The target is a HIRAN domain-containing protein from bacteria.

Target sequence: MAFWKKSSPVDESLPKTDRGSGSFDDYVGVLVPKNAKVTMRLANSDPFQDELAALAGEDPELLTTATPARTLDQERVDAPIEVRIFSGRRVSGPVGFVPRGLESLYDEAVRRLDGRGAKPRIPVAVVQTKHGYRLDLLMGQTK

Starting binder sequence: SLSPEELLLNNFEDTLNGSPGISDKRIQKVLDALLEDARAAGLDEKEVRRKAEEIIAAFKAAQ

Predicted complex (target, then binder):
């Protein structure tokens, strides 16, 4: 039995503007590029090292964002976005925040996934840096 | 044992390094947020900016 092709049907069925790019700013009004190099690293993860370490031990294919886009009221006051992660069917405690100034990019990505009927969840990866565990949103692999 | 300044700058550095392809416009927004936090913490905003600009320069050189 052969493996299915390396390029998924999702990649080829999407408009070119929805297939991966070199920048997450290119997501404005565009959904689901398939570019593994497009990531956004959460801020302020130092208090959450135990949670991140636990997530690092999980199956990485199970890890997606659990935090929805901000409501209109939250946008009005520029509320921070505290991120929690699904690991399969479990949800983590907080693991960090969308960097200040980048919240609209997060909101837009989640909202466009929802508007296309996709699960409004962004895949994530736990990484180790010289300053501890961090969490990267895989913005270029959203569906 | 990390000072408030060190924590803010480490977070800023990690954010940039984990966000390849970030535009100059967005780097400026992240920098503005850092400086706002530095001010709220009573830190020397001019010194924080100087160190943050060194981090930005190193980040761009590594791109």
């Amino acid at each position: 039995m052969a493996f299915w092709k390396k390029s998924s049907p999702v990649d080829e069925s999407l408009p070119k503007t929805d297939r991966g790019s070199g920048s997450f700013d290119d997501y404005v009004g565009v959904l689901v590029p398939k570019n593994a190099k497009v990531t956004m690293r959460l801020a302020n993860s130092d208090p959450f090292q135990d949670e991140l370490a636990a997530l690092a031990g999980e199956d990485p294919e199970l890890l997606t964002t659990a935090t929805p886009a901000r409501t209109l009221d939250q946008e009005r006051v520029d509320a921070p976005i505290e991120v929690r992660i699904f690991s399969g069917r479990r949800v983590s405690g907080p693991v960090g925040f969308v960097p200040r100034g980048l919240e609209s990019l997060y909101d837009e990505a989640v909202r466009r996934l929802d508007g296309r009927g996709a699960k409004p969840r962004i895949p994530v990866a736990v990484v180790q840096t010289k300053h501890g565990y961090r969490l990267d949103l895989l913005m270029g692999q959203t569906k | 044992s990390l000072s408030p300044e060190e924590l803010l700058l480490n977070n800023f550095e990690d954010t940039l390094n984990g966000s390849p392809g970030i535009s100059d416009k967005r780097i400026q927004k992240v920098l503005d947020a850092l400086l706002e936090d530095a001010r709220a913490a009573g830190l020397d905003e001019k010194e924080v900016r100087r160190k943050a600009e060194e981090i930005i320069a190193a980040f761009k050189a590594a791109q």

Every structure described here is a computer model, and every outcome is a computed estimate of how well binder and target fit together; nothing has been measured in a laboratory.

## Round 1: G18W

G18W puts tryptophan in place of Gly18, near the end of the binder's first helix, and the result is far inferior by the score. The baseline remains the starting design. There, the backbone of the binder's Gly18 hydrogen-bonds to the target's Thr39. With Trp18 the model no longer settles on a dependable placement, so no new contacts can be read. Glycine has no side chain and tryptophan has the largest, so the likely problem is bulk where the two chains run close together.

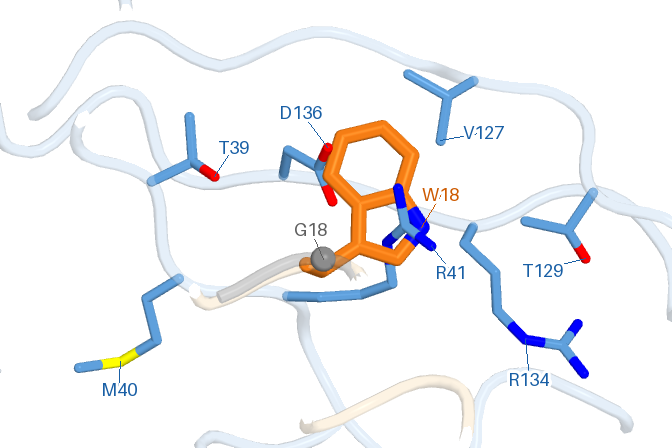
G18W laid onto the earlier design's pose near the target's Thr39, Met40 and Arg41, with the old side chain in gray, the new one in orange and the target's residues in blue. Each close-up shows one of several predicted models, with close polar atoms joined by dashes; the description keeps to bonds found in a majority of the models.

## Round 2: N11T

N11T, a replacement in the middle of the first helix, makes the modelled interface deteriorate greatly, and the baseline is unchanged. In the baseline, the binder's Asn11 rests against the target's Ala43 and hydrogen-bonds to both the backbone and the side chain of Asn44. Once threonine takes its place, the predicted pose is too uncertain to interpret. Threonine is shorter and lacks the amide group, so it probably cannot replace those hydrogen bonds.

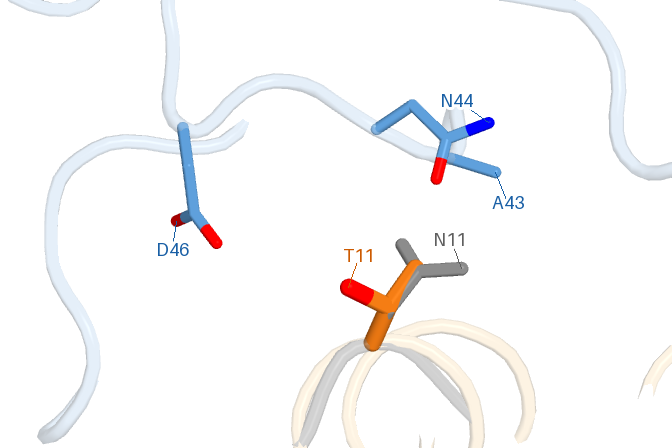
N11T laid onto the earlier design's pose, with the target's Ala43, Asn44 and Asp46.

## Round 3: R26N

R26N, at the start of the binder's second helix, is superior by the score and becomes the new baseline. Arg26 forms a salt bridge with the target's Asp25 and lies against Leu102 and Leu105. Asn26 hydrogen-bonds to Asp25 instead and keeps its contact with Leu102, but gives up Leu105. Nearby, the backbone of the binder's Ser23 gains a hydrogen bond to Asp25. A salt bridge is lost here, so the contacts alone do not fully explain the gain.

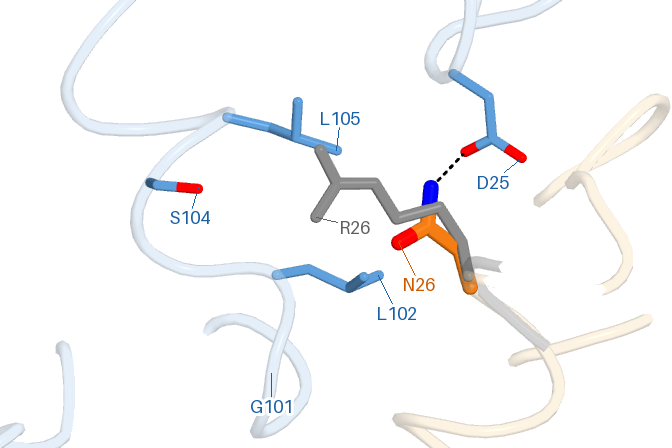
R26N beside the target's Asp25, Leu102 and Leu105.

## Round 4: T15D

With T15D, on the first helix, the modelled interface deteriorates by a wide margin; the baseline keeps its threonine. The binder's Thr15 sits against the target's Pro99. The aspartate version has no reliable pose to compare. Pro99 is nonpolar and offers a charged side chain little in return, which may be part of the reason.

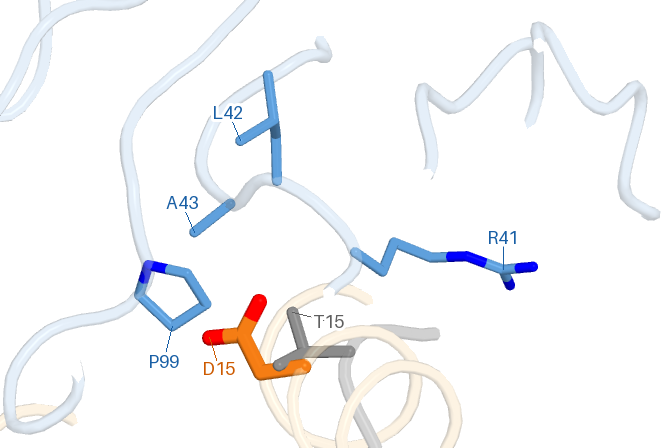
T15D near the target's Arg41, Leu42, Ala43 and Pro99.

## Round 5: D14N

D14N is far inferior by the score, so Asp14 stays in the baseline. This first-helix residue is the busiest in the modelled interface. Its side chain forms a salt bridge with the target's Arg134 and reaches Thr129 and His131, while its backbone hydrogen-bonds to Arg41. Asparagine is almost the same size but uncharged, and the model cannot place the variant with confidence. Losing the negative charge opposite Arg134 is the likeliest cause.

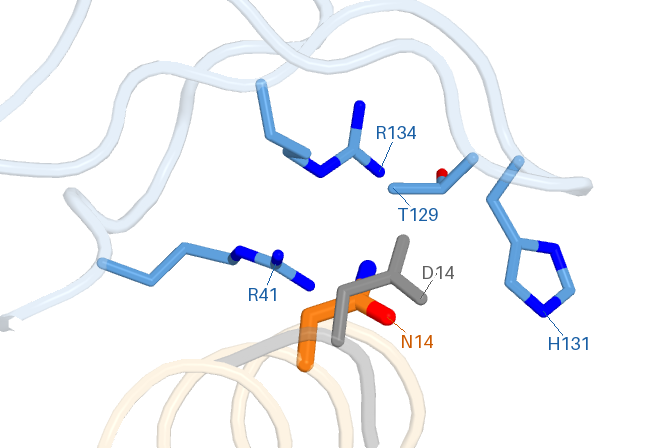
D14N with the target's Arg41, Thr129, His131 and Arg134.

## Round 6: D14L

D14L tries a nonpolar side chain at the same position, and again the predicted interface is far worse than the baseline, which stands. The contacts at stake are those of the previous round: Arg134, His131, Thr129 and the backbone link to Arg41. None can be traced in the leucine version, whose pose is unreliable. Leucine can neither pair with Arg134 nor hydrogen-bond through its side chain, which fits the result.

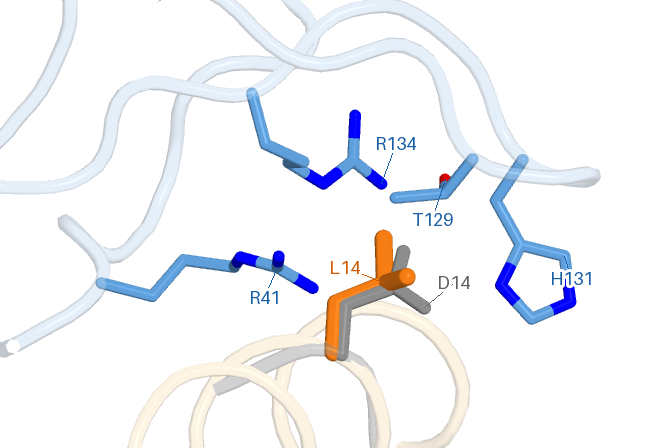
D14L laid onto the earlier design's pose, with the target's Arg41, Thr129, His131 and Arg134.

## Round 7: N11K

N11K is far inferior by the score, and the baseline keeps Asn11. Lys11 still touches the target's Ala43 and hydrogen-bonds to the side chain of Asn44, but the bond to Asn44's backbone is gone. The whole pose shifts as well. The binder's Asp14 loses its backbone hydrogen bond to Arg41, its hydrogen bond to His131 and its contact with Thr129. Lysine's extra length may be what pushes the helix out of place.

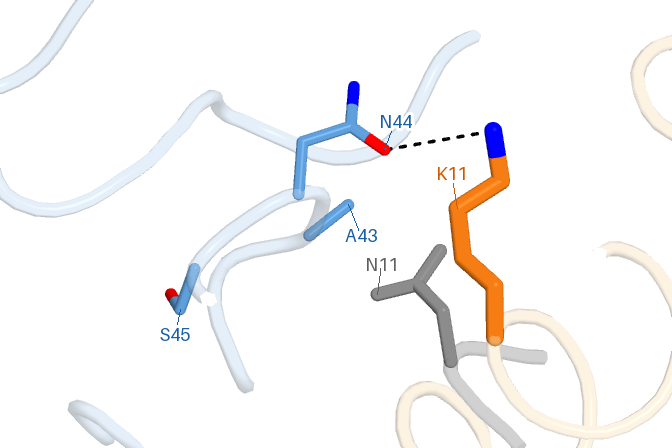
N11K beside the target's Ala43, Asn44 and Ser45.

## Round 8: E13M

E13M, one position before Asp14, is inferior by the score, though not drastically, and is not carried forward. In the baseline, the binder's Glu13 makes only marginal contact with the target's Lys130 and His131; Met13 keeps just a slight touch on His131. Elsewhere, Asn11 leaves Ala43, and Asp14 loses close contact with Thr129 and Arg134. Methionine has no negative charge to offer Lys130, a plausible reason for the decline.

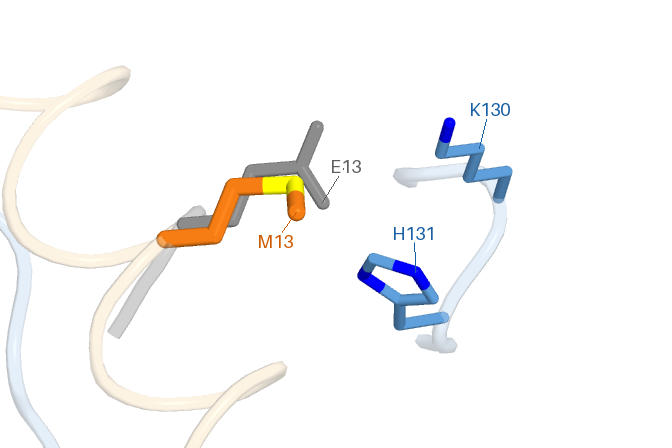
E13M near the target's Lys130 and His131.

## Round 9: E13N

E13N makes the modelled interface deteriorate strongly, leaving the baseline as it was. The shorter, uncharged Asn13 has no steady contact with the target. Asp14 also suffers, losing its backbone hydrogen bond to Arg41 and its contacts with Thr129 and Arg134. As with methionine, the missing negative charge near Lys130 probably matters.

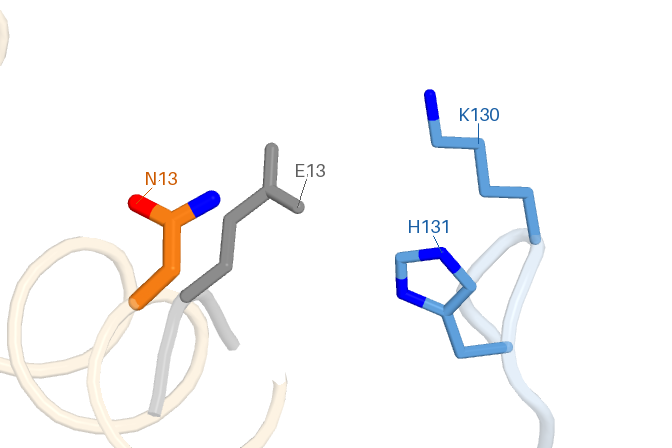
E13N near the target's Lys130 and His131.

## Round 10: N26K

N26K returns a long, positively charged side chain to position 26, and it is inferior by the score; Asn26 stays in the baseline. Lys26 lies against the target's Leu102 and Leu105 but loses the hydrogen bond to Asp25. Farther away, the binder's Asn11 exchanges its contacts with Ala43 and the side chain of Asn44 for a hydrogen bond to Asp46, and Asp14's backbone lets go of Arg41. Here, as in the exchange of arginine for asparagine, the predictions favor the smaller, neutral side chain.

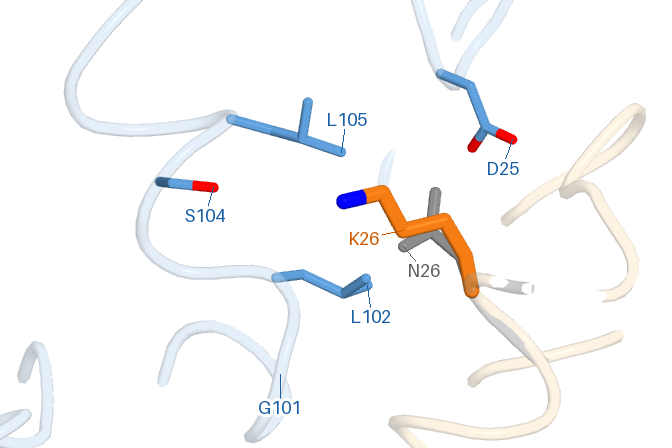
N26K beside the target's Asp25, Leu102 and Leu105.

## Round 11: E13V

E13V is far inferior by the score, and Glu13 is retained. Val13 finds no steady partner on the target, and the pose shifts. The binder's Lys25 and Asn26 pick up contacts with the target's Val30, but Asn10 loses His131, Asn11 loses Ala43, and Asp14's backbone loses Arg41. Valine, like the other replacements tried here, removes the charge that could attract Lys130.

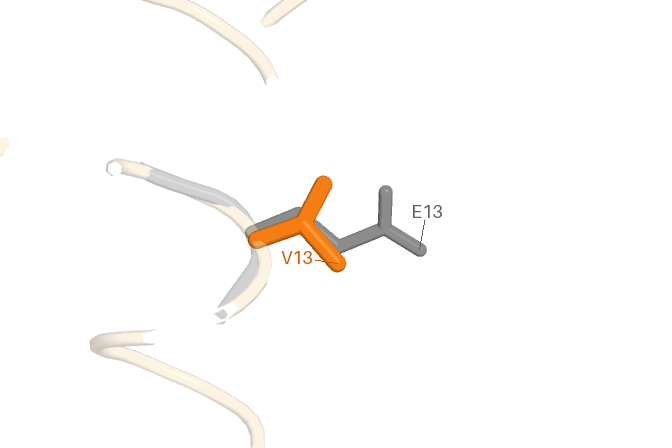
E13V, with the old binder laid onto the new pose and no target residue close enough to be drawn.

## Round 12: T15I

T15I is superior by the score and is carried forward as the new baseline. Thr15 touches only the target's Pro99, whereas Ile15 reaches both Pro99 and Ala43. There are costs: Asp14 loses its close contact with Thr129 and some of its contact with Arg134, and Ser23's backbone loses its hydrogen bond to Asp25. The larger nonpolar surface against Ala43 and Pro99 presumably outweighs them.

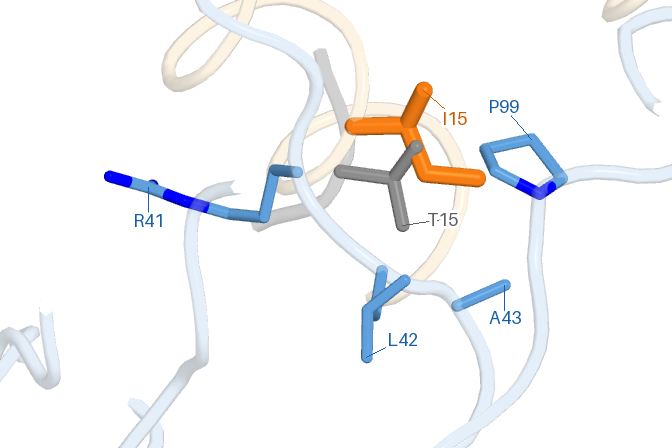
T15I beside the target's Arg41, Leu42, Ala43 and Pro99.

## Round 13: I15W

I15W enlarges the nonpolar side chain further, and the modelled interface becomes far worse; the baseline keeps Ile15. Trp15 touches the target's Arg41, Pro99 and Leu102 but no longer Ala43. The pose shifts, and Asn11 loses both Ala43 and its hydrogen bond to the backbone of Asn44. Tryptophan is probably too large for this spot.

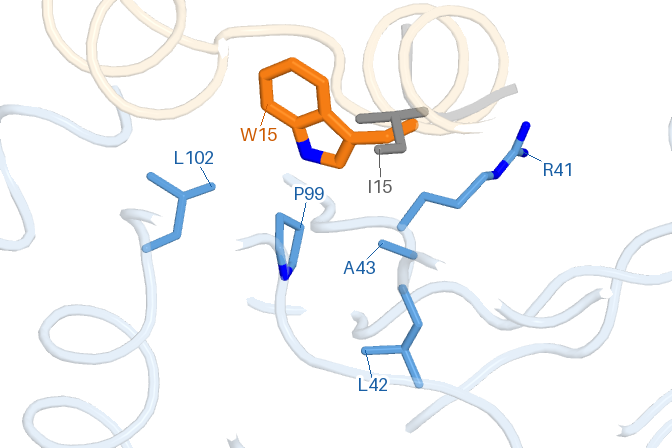
I15W with the target's Arg41, Ala43, Pro99 and Leu102.

## Round 14: D14H

D14H is far inferior by the score, so Asp14 remains. In the baseline, it holds a salt bridge with the target's Arg134, a hydrogen bond to His131 and a backbone hydrogen bond to Arg41. The histidine variant yields no trustworthy pose. Like asparagine and leucine, histidine cannot supply the negative charge that Arg134 attracts.

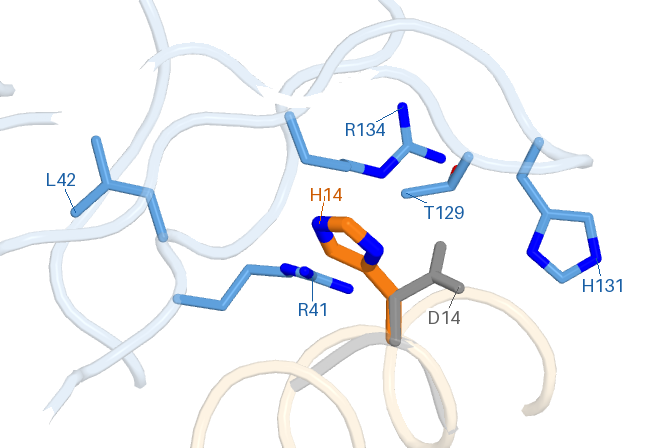
D14H laid onto the earlier design's pose, with the target's Arg41, Thr129, His131 and Arg134.

## Round 15: N11H

N11H also proves far inferior by the score, and the baseline does not change. His11 hydrogen-bonds to the target's Asp46 but gives up Ala43 and both hydrogen bonds to Asn44, while the pose shifts. Histidine's bulkier ring may not fit where asparagine does.

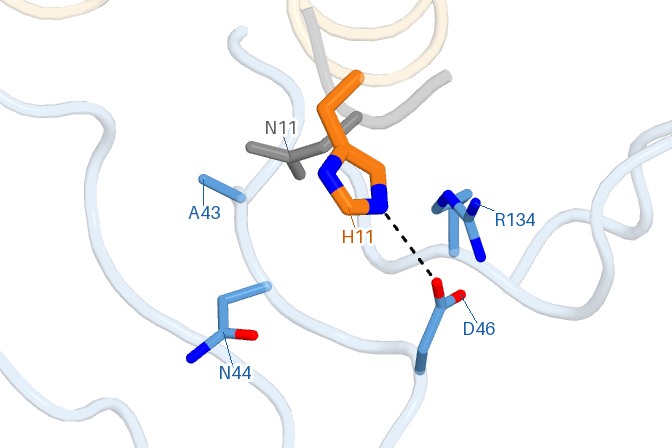
N11H near the target's Ala43, Asn44, Asp46 and Arg134.

## Round 16: N11D

N11D is superior by the score and becomes the baseline. Asp11 keeps its contact with the target's Ala43 and its hydrogen bond to the backbone of Asn44, losing only the one to Asn44's side chain. Asp14 regains a hydrogen bond and close contact with Thr129. Aspartate nearly matches asparagine in size, which may be why the pose holds; why it does better is less clear from the contacts.

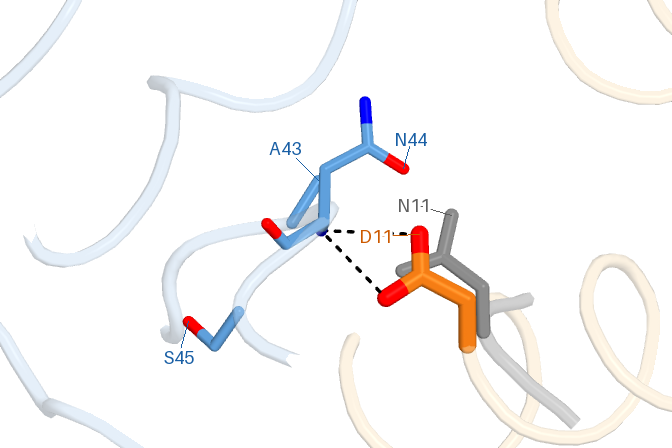
N11D beside the target's Ala43, Asn44 and Ser45.

## The final design

The best design carries N11D + T15I + R26N and is far superior to the starting design by the score.

Final binder sequence: SLSPEELLLNDFEDILNGSPGISDKNIQKVLDALLEDARAAGLDEKEVRRKAEEIIAAFKAAQ

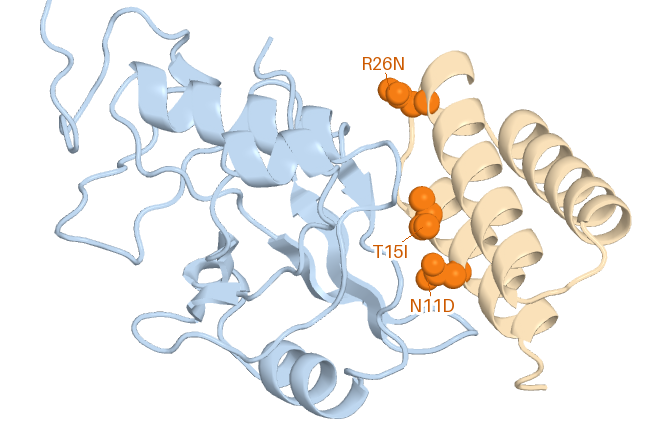
The whole final complex, with the target in pale blue, the binder in pale orange and the side chains that differ from the start as orange spheres.

## What this target wants from a binder

The predictions favor a first helix that carries most of the interface. Position 14 calls for aspartate, facing the target's Arg134, His131 and Thr129; all three replacements, each without a negative charge, are far inferior. Position 13 favors glutamate near Lys130, and neutral side chains there cost a plain to a large amount.

Position 11 favors a compact side chain that can hydrogen-bond to the backbone of Asn44, with aspartate ahead of asparagine; threonine, lysine and histidine all fare far worse. Position 15 favors a mid-sized nonpolar side chain against Ala43 and Pro99: isoleucine surpasses threonine, while aspartate and tryptophan are best avoided. Glycine looks preferable at position 18, though only tryptophan is tested against it.

On the second helix, position 26 favors asparagine over arginine or lysine, despite the nearby Asp25. Lys29, Val30 and Ala33 also touch the target's loop from Arg100 to Leu102, as Asn10 does His131, but no replacement tests them, so their importance remains open.